Fitting a minibinder to an Mth938-like domain

An arginine stands out from one helix of the target, an Mth938-like domain-containing protein from Alphaproteobacteria, offering both a positive charge and a long stem to lean against. The site around it takes in neighboring strands and loops. All structures here were modeled, so every binding effect is a prediction rather than a measurement.

The target: MSLDITPLVSDGRLMISSYGDGRFTVNDRKVEGSILLYENRVEPWTATEASEITLDSIQPLLNVAENYDILIIGYGELSKMPPKDIRLAAKEKGLVLEWMNSGAAARTFTVLQTEDRRTLAAIIAV

The starting design, a 64-residue minibinder: NEKEMVFTKEEVLRLLRIGIRFGRAEPILKAAEKELEKIDSEEAKEAYEIAKKILKEYLERKKQ

In silico complex, binder last:
């Protein structure tokens, strides 16, 4: 099965059913690389490791933040404190920031989607 | 080698904390119960008992 590298636009809620080997399965389609999840879309994300998680890299999520409650950031496997500028930007936008490893992010995002919690996510592929 | 979507004990507790913050702890814990069925029964039982205690304390405070 070929990997889908184009943005995924879904008619329903986005659900992550698996992850690993540098990709995710979202709504039964494999998506290569790190991902941004918002507005029923899956888009490529430039960050490949925690040090590349920058305010500019998540700007598409911040641009639609007023319609959301929670921002999940999956930082890969290494534990780090969230950057101060990202913490402050999320707070300024009224988002609760949840900072966790990428596996936890995939699982948490999907459960919150089933509960119709308005959730943004940026997840590094592992 | 895709990884399975299996919650850890700590992740279930985090979900409950999120639910409490947004006033939806009961529905979120219920959703997480489905995921707990996928982990080892001893770990799932421990996580569930801890989560139920936290939820009970939250609901008691809410009545006050």
């Amino acid at each position: 099965m070929s990997l889908d590298i184009t943005p995924l636009v879904s008619d329903g809620r986005l659900m992550i059913s698996s992850y690993g080997d540098g990709r995710f399965t979202v709504n039964d389609r494999k998506v290569e690389g790190s991902i941004l999840l918002y507005e029923n879309r899956v888009e490529p994300w430039t960050a490949t490791e925690a040090s590349e998680i920058t305010l500019d890299s998540i700007q598409p999520l911040l641009n639609v933040a007023e319609n959301y409650d929670i921002l999940i950031i999956g930082y890969g496997e290494l534990s780090k404190m969230p950057p101060k500028d990202i913490r402050l930007a999320a707070k300024e936008k009224g988002l609760v920031l949840e900072w966790m490893n990428s596996g936890a992010a995939a699982r948490t995002f999907t459960v919150l989607q089933t509960e119709d919690r308005r959730t943004l996510a940026a997840i590094i592929a592992v | 080698n895709e990884k399975e979507m299996v919650f850890t004990k700590e992740e279930v507790l985090r979900l409950l904390r999120i639910g409490i913050r947004f006033g939806r702890a009961e529905p979120i814990l219920k959703a997480a119960e489905k995921e707990l069925e996928k982990i080892d029964s001893e770990e799932a039982k421990e996580a569930y008992e801890i989560a139920k205690k936290i939820l009970k304390e939250y609901l008691e405070r809410k009545k006050q």

That arginine is the target's Arg107. At the start, the binder's N-terminal loop ran past it and along the target's Ile16 to Tyr19. The binder's first helix reached from Arg107 to Val96, and its second lay against the target's Glu115. Each variant made a single substitution in the running best.

Phe22 to Leu, in the binder's first helix, was evaluated for its effect on binding, and the prediction was favorable. Phenylalanine had rested against the target's Asp69, Ile70 and Val96. Leucine kept Asp69 and Val96, while the binder's Ile18 picked up the target's Ile70 and Leu112, and the binder's Arg21 formed a salt bridge with Glu98. The smaller side chain may have let the helix settle more snugly. This variant became the running best.

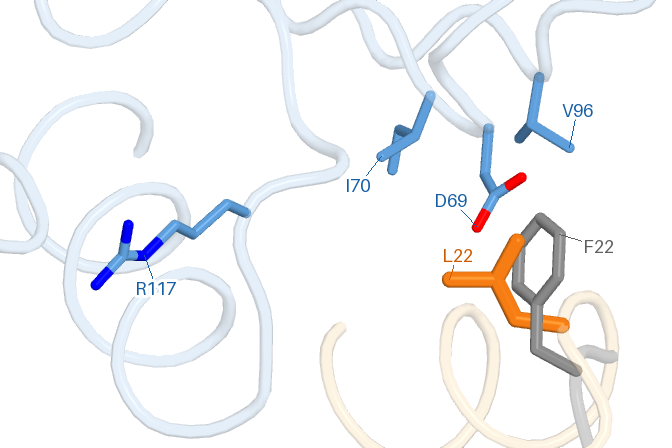
Phe22 to Leu, with the old side chain in gray, the new one in orange, and the target's Asp69, Ile70, Val96 and Arg117 in blue. Dashes in these pictures mark polar contacts in a single prediction; the text counts only contacts that most of the models share.

For the Leu22 to Gly variant, the interface was predicted to bind far worse. Glycine gave up the packing on the target's Asp69 and Val96 and only grazed Arg117, and the binder's Ile18 lost Ile70. With no side chain to fill the space, and a backbone that tends to loosen helices, it probably took the trimming too far. Leu22 stayed.

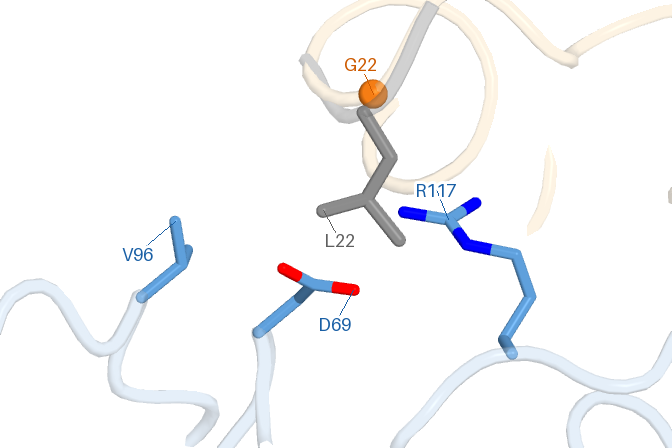
Leu22 to Gly, with the target's Asp69, Val96 and Arg117.

With Asn1 to Met, at the tip of the binder's loop, the modeled association seemed to hold. Both residues hydrogen-bonded to the target's Asp21 through their backbone, which would explain why the side chain made little difference. Asn1 was retained.

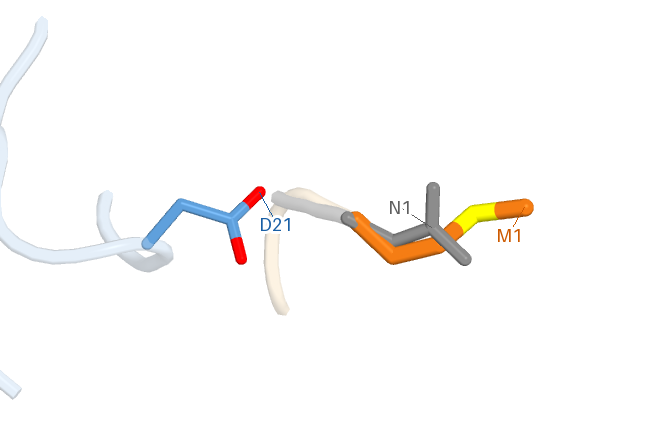
Asn1 to Met, beside the target's Asp21.

Introduced into the running best, Lys3 to Pro produced a loss in predicted binding. In the binder's loop, lysine had made a backbone-to-backbone hydrogen bond with the target's Tyr19, packed on that residue and formed a salt bridge with Glu77. Proline touched Tyr19 and Gly20 but made neither polar link. It has no amide hydrogen and restricts the backbone, so it likely spoiled the strand-like pairing. It was dropped.

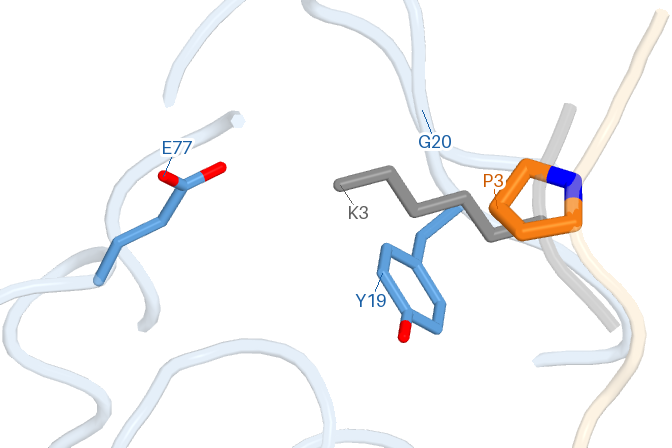
Lys3 to Pro, with the target's Tyr19, Gly20 and Glu77.

After Ala51 to Val, the computed affinity was lower. This position is in the binder's third helix, and neither residue had steady contact with the target, so direct contacts do not explain the result. Elsewhere, the binder's Ile18 lost the target's Ile70 and its Arg24 lost Asp116, perhaps because the branched valine shifted the helices. Alanine remained.

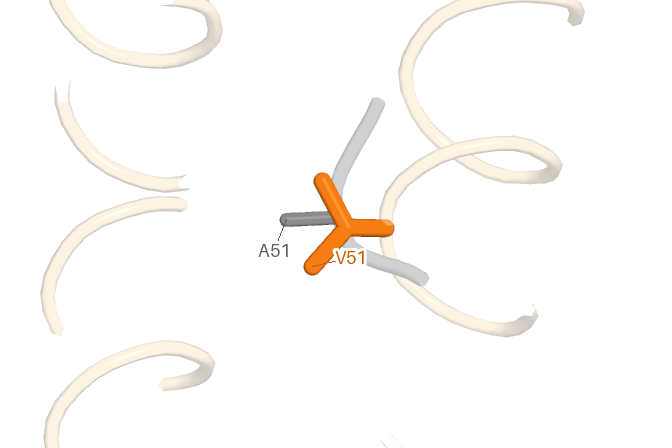
Ala51 to Val, with no target residue near enough to draw.

The way I see it, Ala32 to Leu was a predicted gain for binding. From the binder's second helix, alanine had hardly reached the target's Val111, whereas leucine packed against it. Covering that hydrophobic side chain plausibly outweighed the contact lost between the binder's Ile18 and the target's Leu112. Leu32 joined Leu22 in the running best.

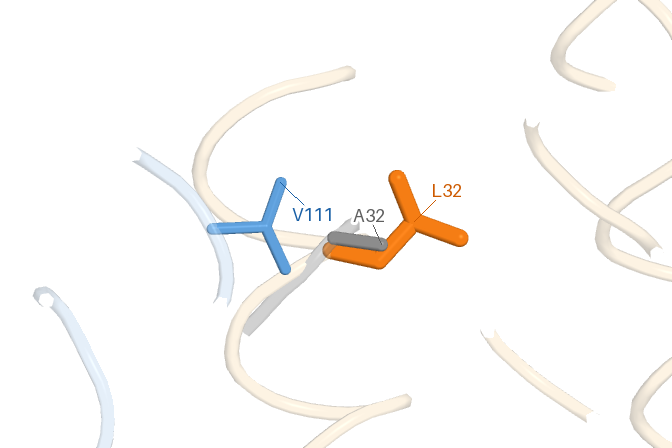
Ala32 to Leu, next to the target's Val111.

When Ala31 to Tyr was evaluated, the computed call was strongly unfavorable. Alanine, in the binder's second helix, had sat against the target's Thr114. Tyrosine touched both Thr114 and Val111, but the binder's Leu32 and Glu35 came off Val111, and its Arg24 lost a salt bridge to Glu115. The ring seems to have crowded out its neighbors, and Ala31 was kept.

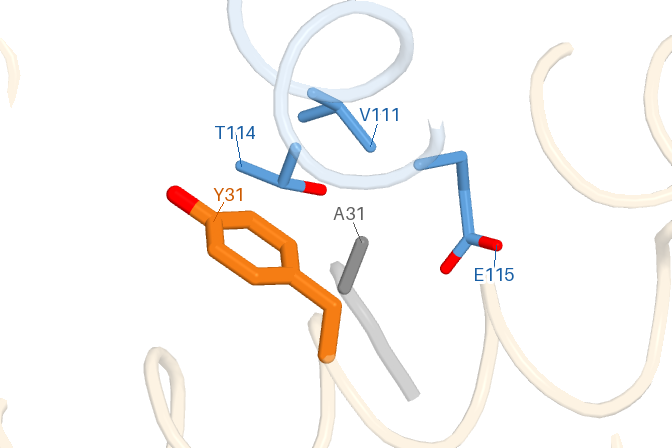
Ala31 to Tyr, with the target's Val111, Thr114 and Glu115.

The Glu35 to Asp variant was expected to bind worse. Glutamate, further along the same binder helix, had packed on the target's Val111 and hydrogen-bonded to Thr114. Aspartate only brushed Val111 and made no such bond. The charge was unchanged, which points to reach as the missing property. Glu35 stayed.

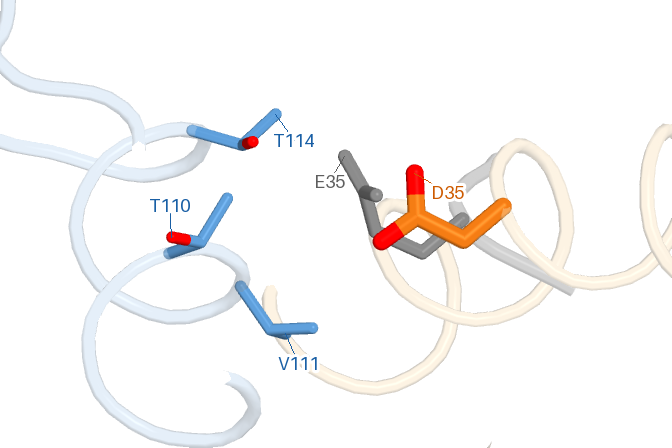
Glu35 to Asp, with the target's Thr110, Val111 and Thr114.

With Arg24 to Leu, the predicted association deteriorated sharply. From the binder's second helix, arginine had formed salt bridges with the target's Asp69, Glu115 and Asp116. Leucine merely leaned on the target's Arg117. A hydrocarbon offers nothing to a cluster of carboxylates, and leaving them unpartnered was the likely cost. The substitution was discarded.

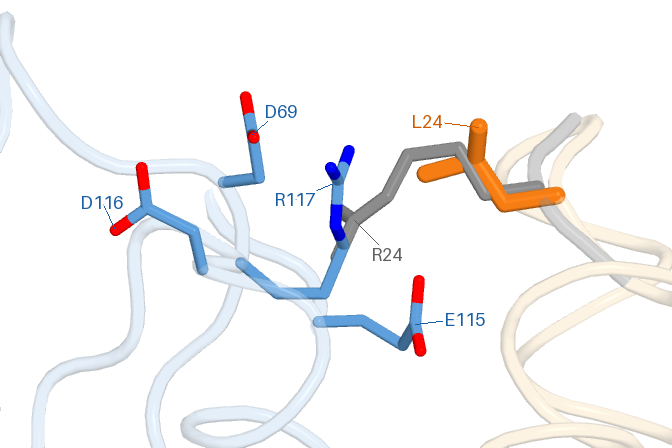
Arg24 to Leu, among the target's Asp69, Glu115, Asp116 and Arg117.

Placed in the binder's loop, Met5 to Arg produced a loss in modeled binding. Methionine had nestled among the target's Ile16, Ser17, Ser18, Tyr19, Ala106 and Arg107. Arginine made only glancing contact with Arg107. The pocket appears to suit a flexible, nonpolar side chain, and a positive charge would be awkward to bury beside another arginine. Met5 was retained.

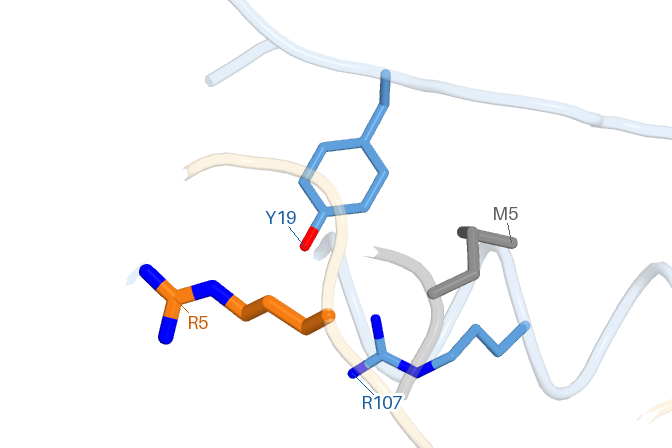
Met5 to Arg, with the old binder laid onto the new pose and the target's Tyr19 and Arg107 drawn.

After Phe7 to Asn, also in the binder's loop, the predicted affinity fell. Phenylalanine had lain across the target's Arg107 and Val111, while asparagine kept only Arg107. A small polar amide is presumably a poor replacement for a ring that can cover both an arginine stem and a valine. The running best kept Phe7.

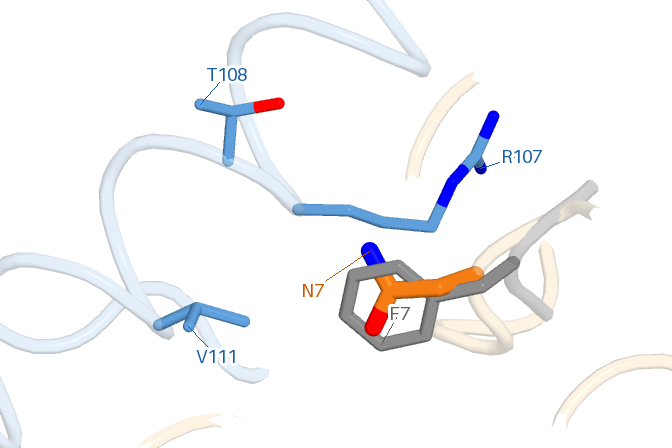
Phe7 to Asn, with the target's Arg107, Thr108 and Val111.

As I read the models, Glu11 to Asp was a gain for binding. Glutamate, in the binder's first helix, had packed on the target's Ala104 and formed a salt bridge with Arg107. Aspartate kept the bridge and packed on Arg107 itself. The shorter side chain may hold that charge pair more compactly, though this is not the whole explanation, since the binder also lost the bridge from Lys3 to the target's Glu77 and the backbone hydrogen bond from Val6 to Arg107. Asp11 was carried forward.

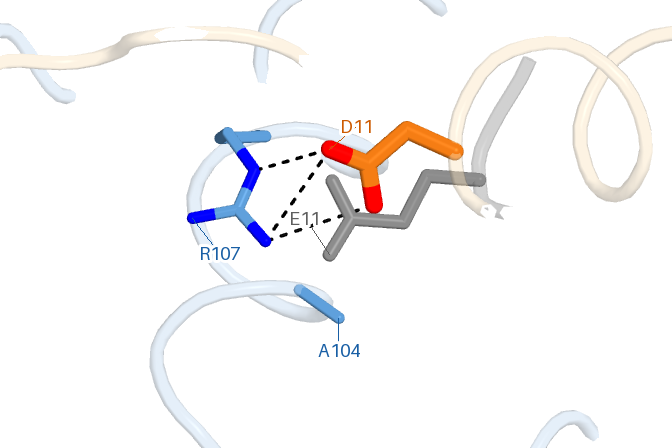
Glu11 to Asp, with the target's Ala104 and Arg107.

Arg24 to Lys was assessed for its effect on binding, and the prediction was neutral. Lysine kept the salt bridges to the target's Asp69 and Asp116, lost the one to Glu115, and sat near the like charge of Arg118 just as arginine had. Set beside the leucine variant, this suggests that positive charge mattered more than the particular group carrying it. Arg24 stayed.

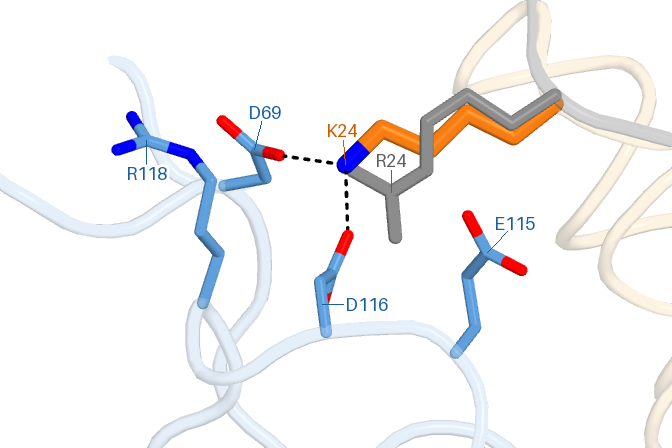
Arg24 to Lys, among the target's Asp69, Glu115, Asp116 and Arg118.

For the Asn1 to Gln variant, the interface was computed to bind about the same. Glutamine preserved the backbone hydrogen bond to the target's Asp21, as methionine had, again suggesting that the binder's tip contributed through its main chain. The running best was unchanged.

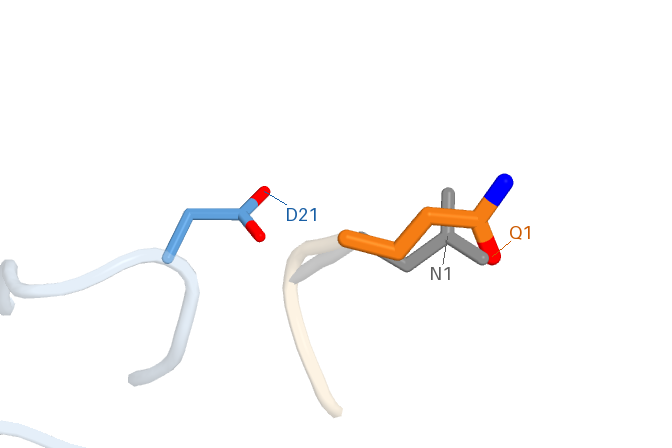
Asn1 to Gln, beside the target's Asp21.

With Lys3 to Met, the association seemed to hold in the model. Methionine kept both the backbone pairing and the packing with the target's Tyr19, and the bridge to Glu77 was already absent from the running best. Proline's earlier penalty therefore looks more like a matter of backbone than of charge. Lys3 remained.

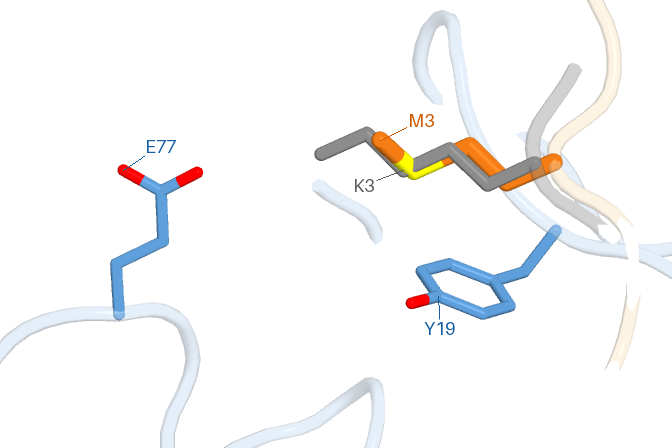
Lys3 to Met, with the target's Tyr19 and Glu77.

Introduced into the binder's first helix, Leu15 to Tyr reduced predicted binding. Leucine had fitted against the target's Thr108, Val111 and Leu112. Tyrosine kept Thr108 and Val111 and added hydrogen bonds to the backbone of Arg107 and Thr108, but it lost Leu112. The new bonds apparently did not pay for a poorer hydrophobic fit, and leucine was kept.

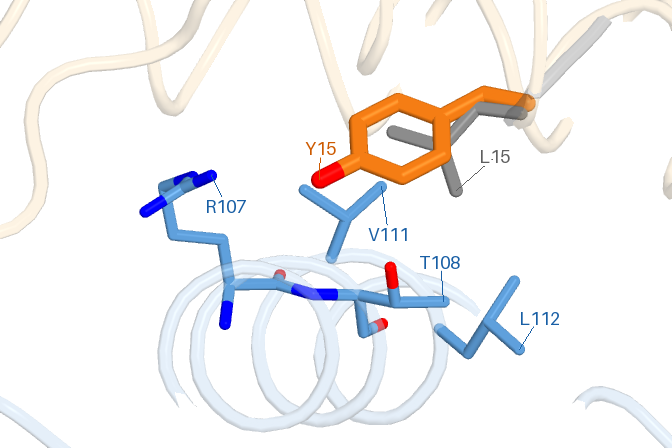
Leu15 to Tyr, with the target's Arg107, Thr108, Val111 and Leu112.

After Glu4 to Asp, the expected affinity was much the same. This residue of the binder's loop had only skimmed the target's Tyr19, and aspartate made no lasting contact at all. There was evidently little to lose, and Glu4 stayed.

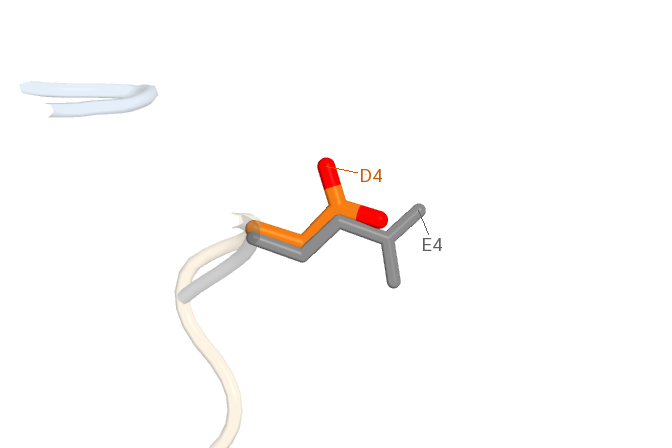
Glu4 to Asp, with no target residue within drawing range.

To my eye, Leu32 to Met was a predicted loss for binding. Leucine had packed on the target's Val111, but methionine scarcely met it, much like the original alanine. Being hydrophobic was apparently not enough, and leucine's branched shape may present a better surface to the valine. Leu32 was retained.

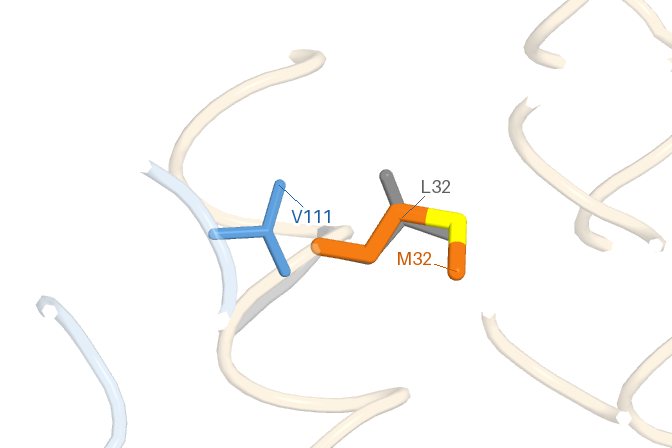
Leu32 to Met, next to the target's Val111.

Ile28 to Val, in the binder's second helix, was evaluated, and the computed call was neutral. Isoleucine had touched the target's Leu112 and Glu115, and valine kept only Leu112. Meanwhile the binder's Arg21 gained packing on the target's Val96 and its Leu22 on Ile70, which may have offset the difference. Ile28 stayed.

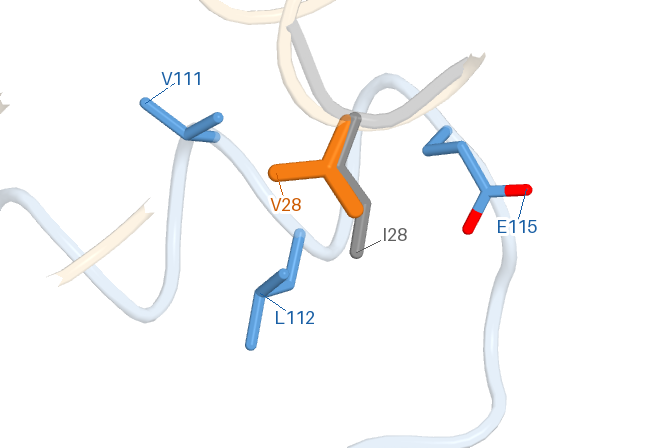
Ile28 to Val, with the target's Val111, Leu112 and Glu115.

The best design overall carried Phe22 to Leu, Ala32 to Leu and Glu11 to Asp. It was predicted to bind far better than the starting design, with a confidently modeled interface.

Its sequence: NEKEMVFTKEDVLRLLRIGIRLGRAEPILKALEKELEKIDSEEAKEAYEIAKKILKEYLERKKQ

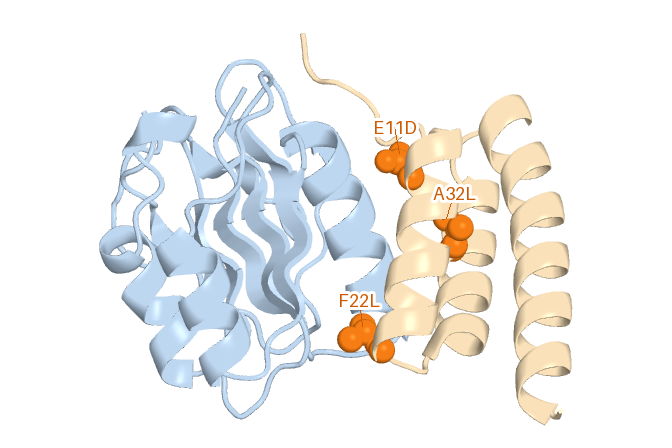
The whole final complex, with the target in pale blue, the binder in pale orange and the side chains that differ from the start as orange spheres.

What this target wants, as far as the predictions go, is well-fitted nonpolar packing flanked by complementary charges. They favor the binder's Phe7, Leu15 and Leu32 around the target's Val111, and Met5 in the pocket between the target's Tyr19 and Arg107. Against the target's Val96, leucine at binder position 22 did better than either a ring or no side chain. Position 31 seems best kept small, while position 28 accepted isoleucine or valine.

Among the binder's polar residues, the predictions favor a short acid at position 11 for the target's Arg107, the longer glutamate at 35 for Thr114, and arginine or lysine at 24 for the acidic patch around Asp69 and Asp116. Position 3 appears to need a backbone free to pair with the target's Tyr19, whereas positions 1 and 4 tolerated the changes tried. The models argue against proline at 3, charge in the pocket at 5, a small polar residue at 7, tyrosine at 15 or 31, glycine at 22, an uncharged residue at 24 and methionine at 32. Even away from the interface, they preferred alanine to valine at 51.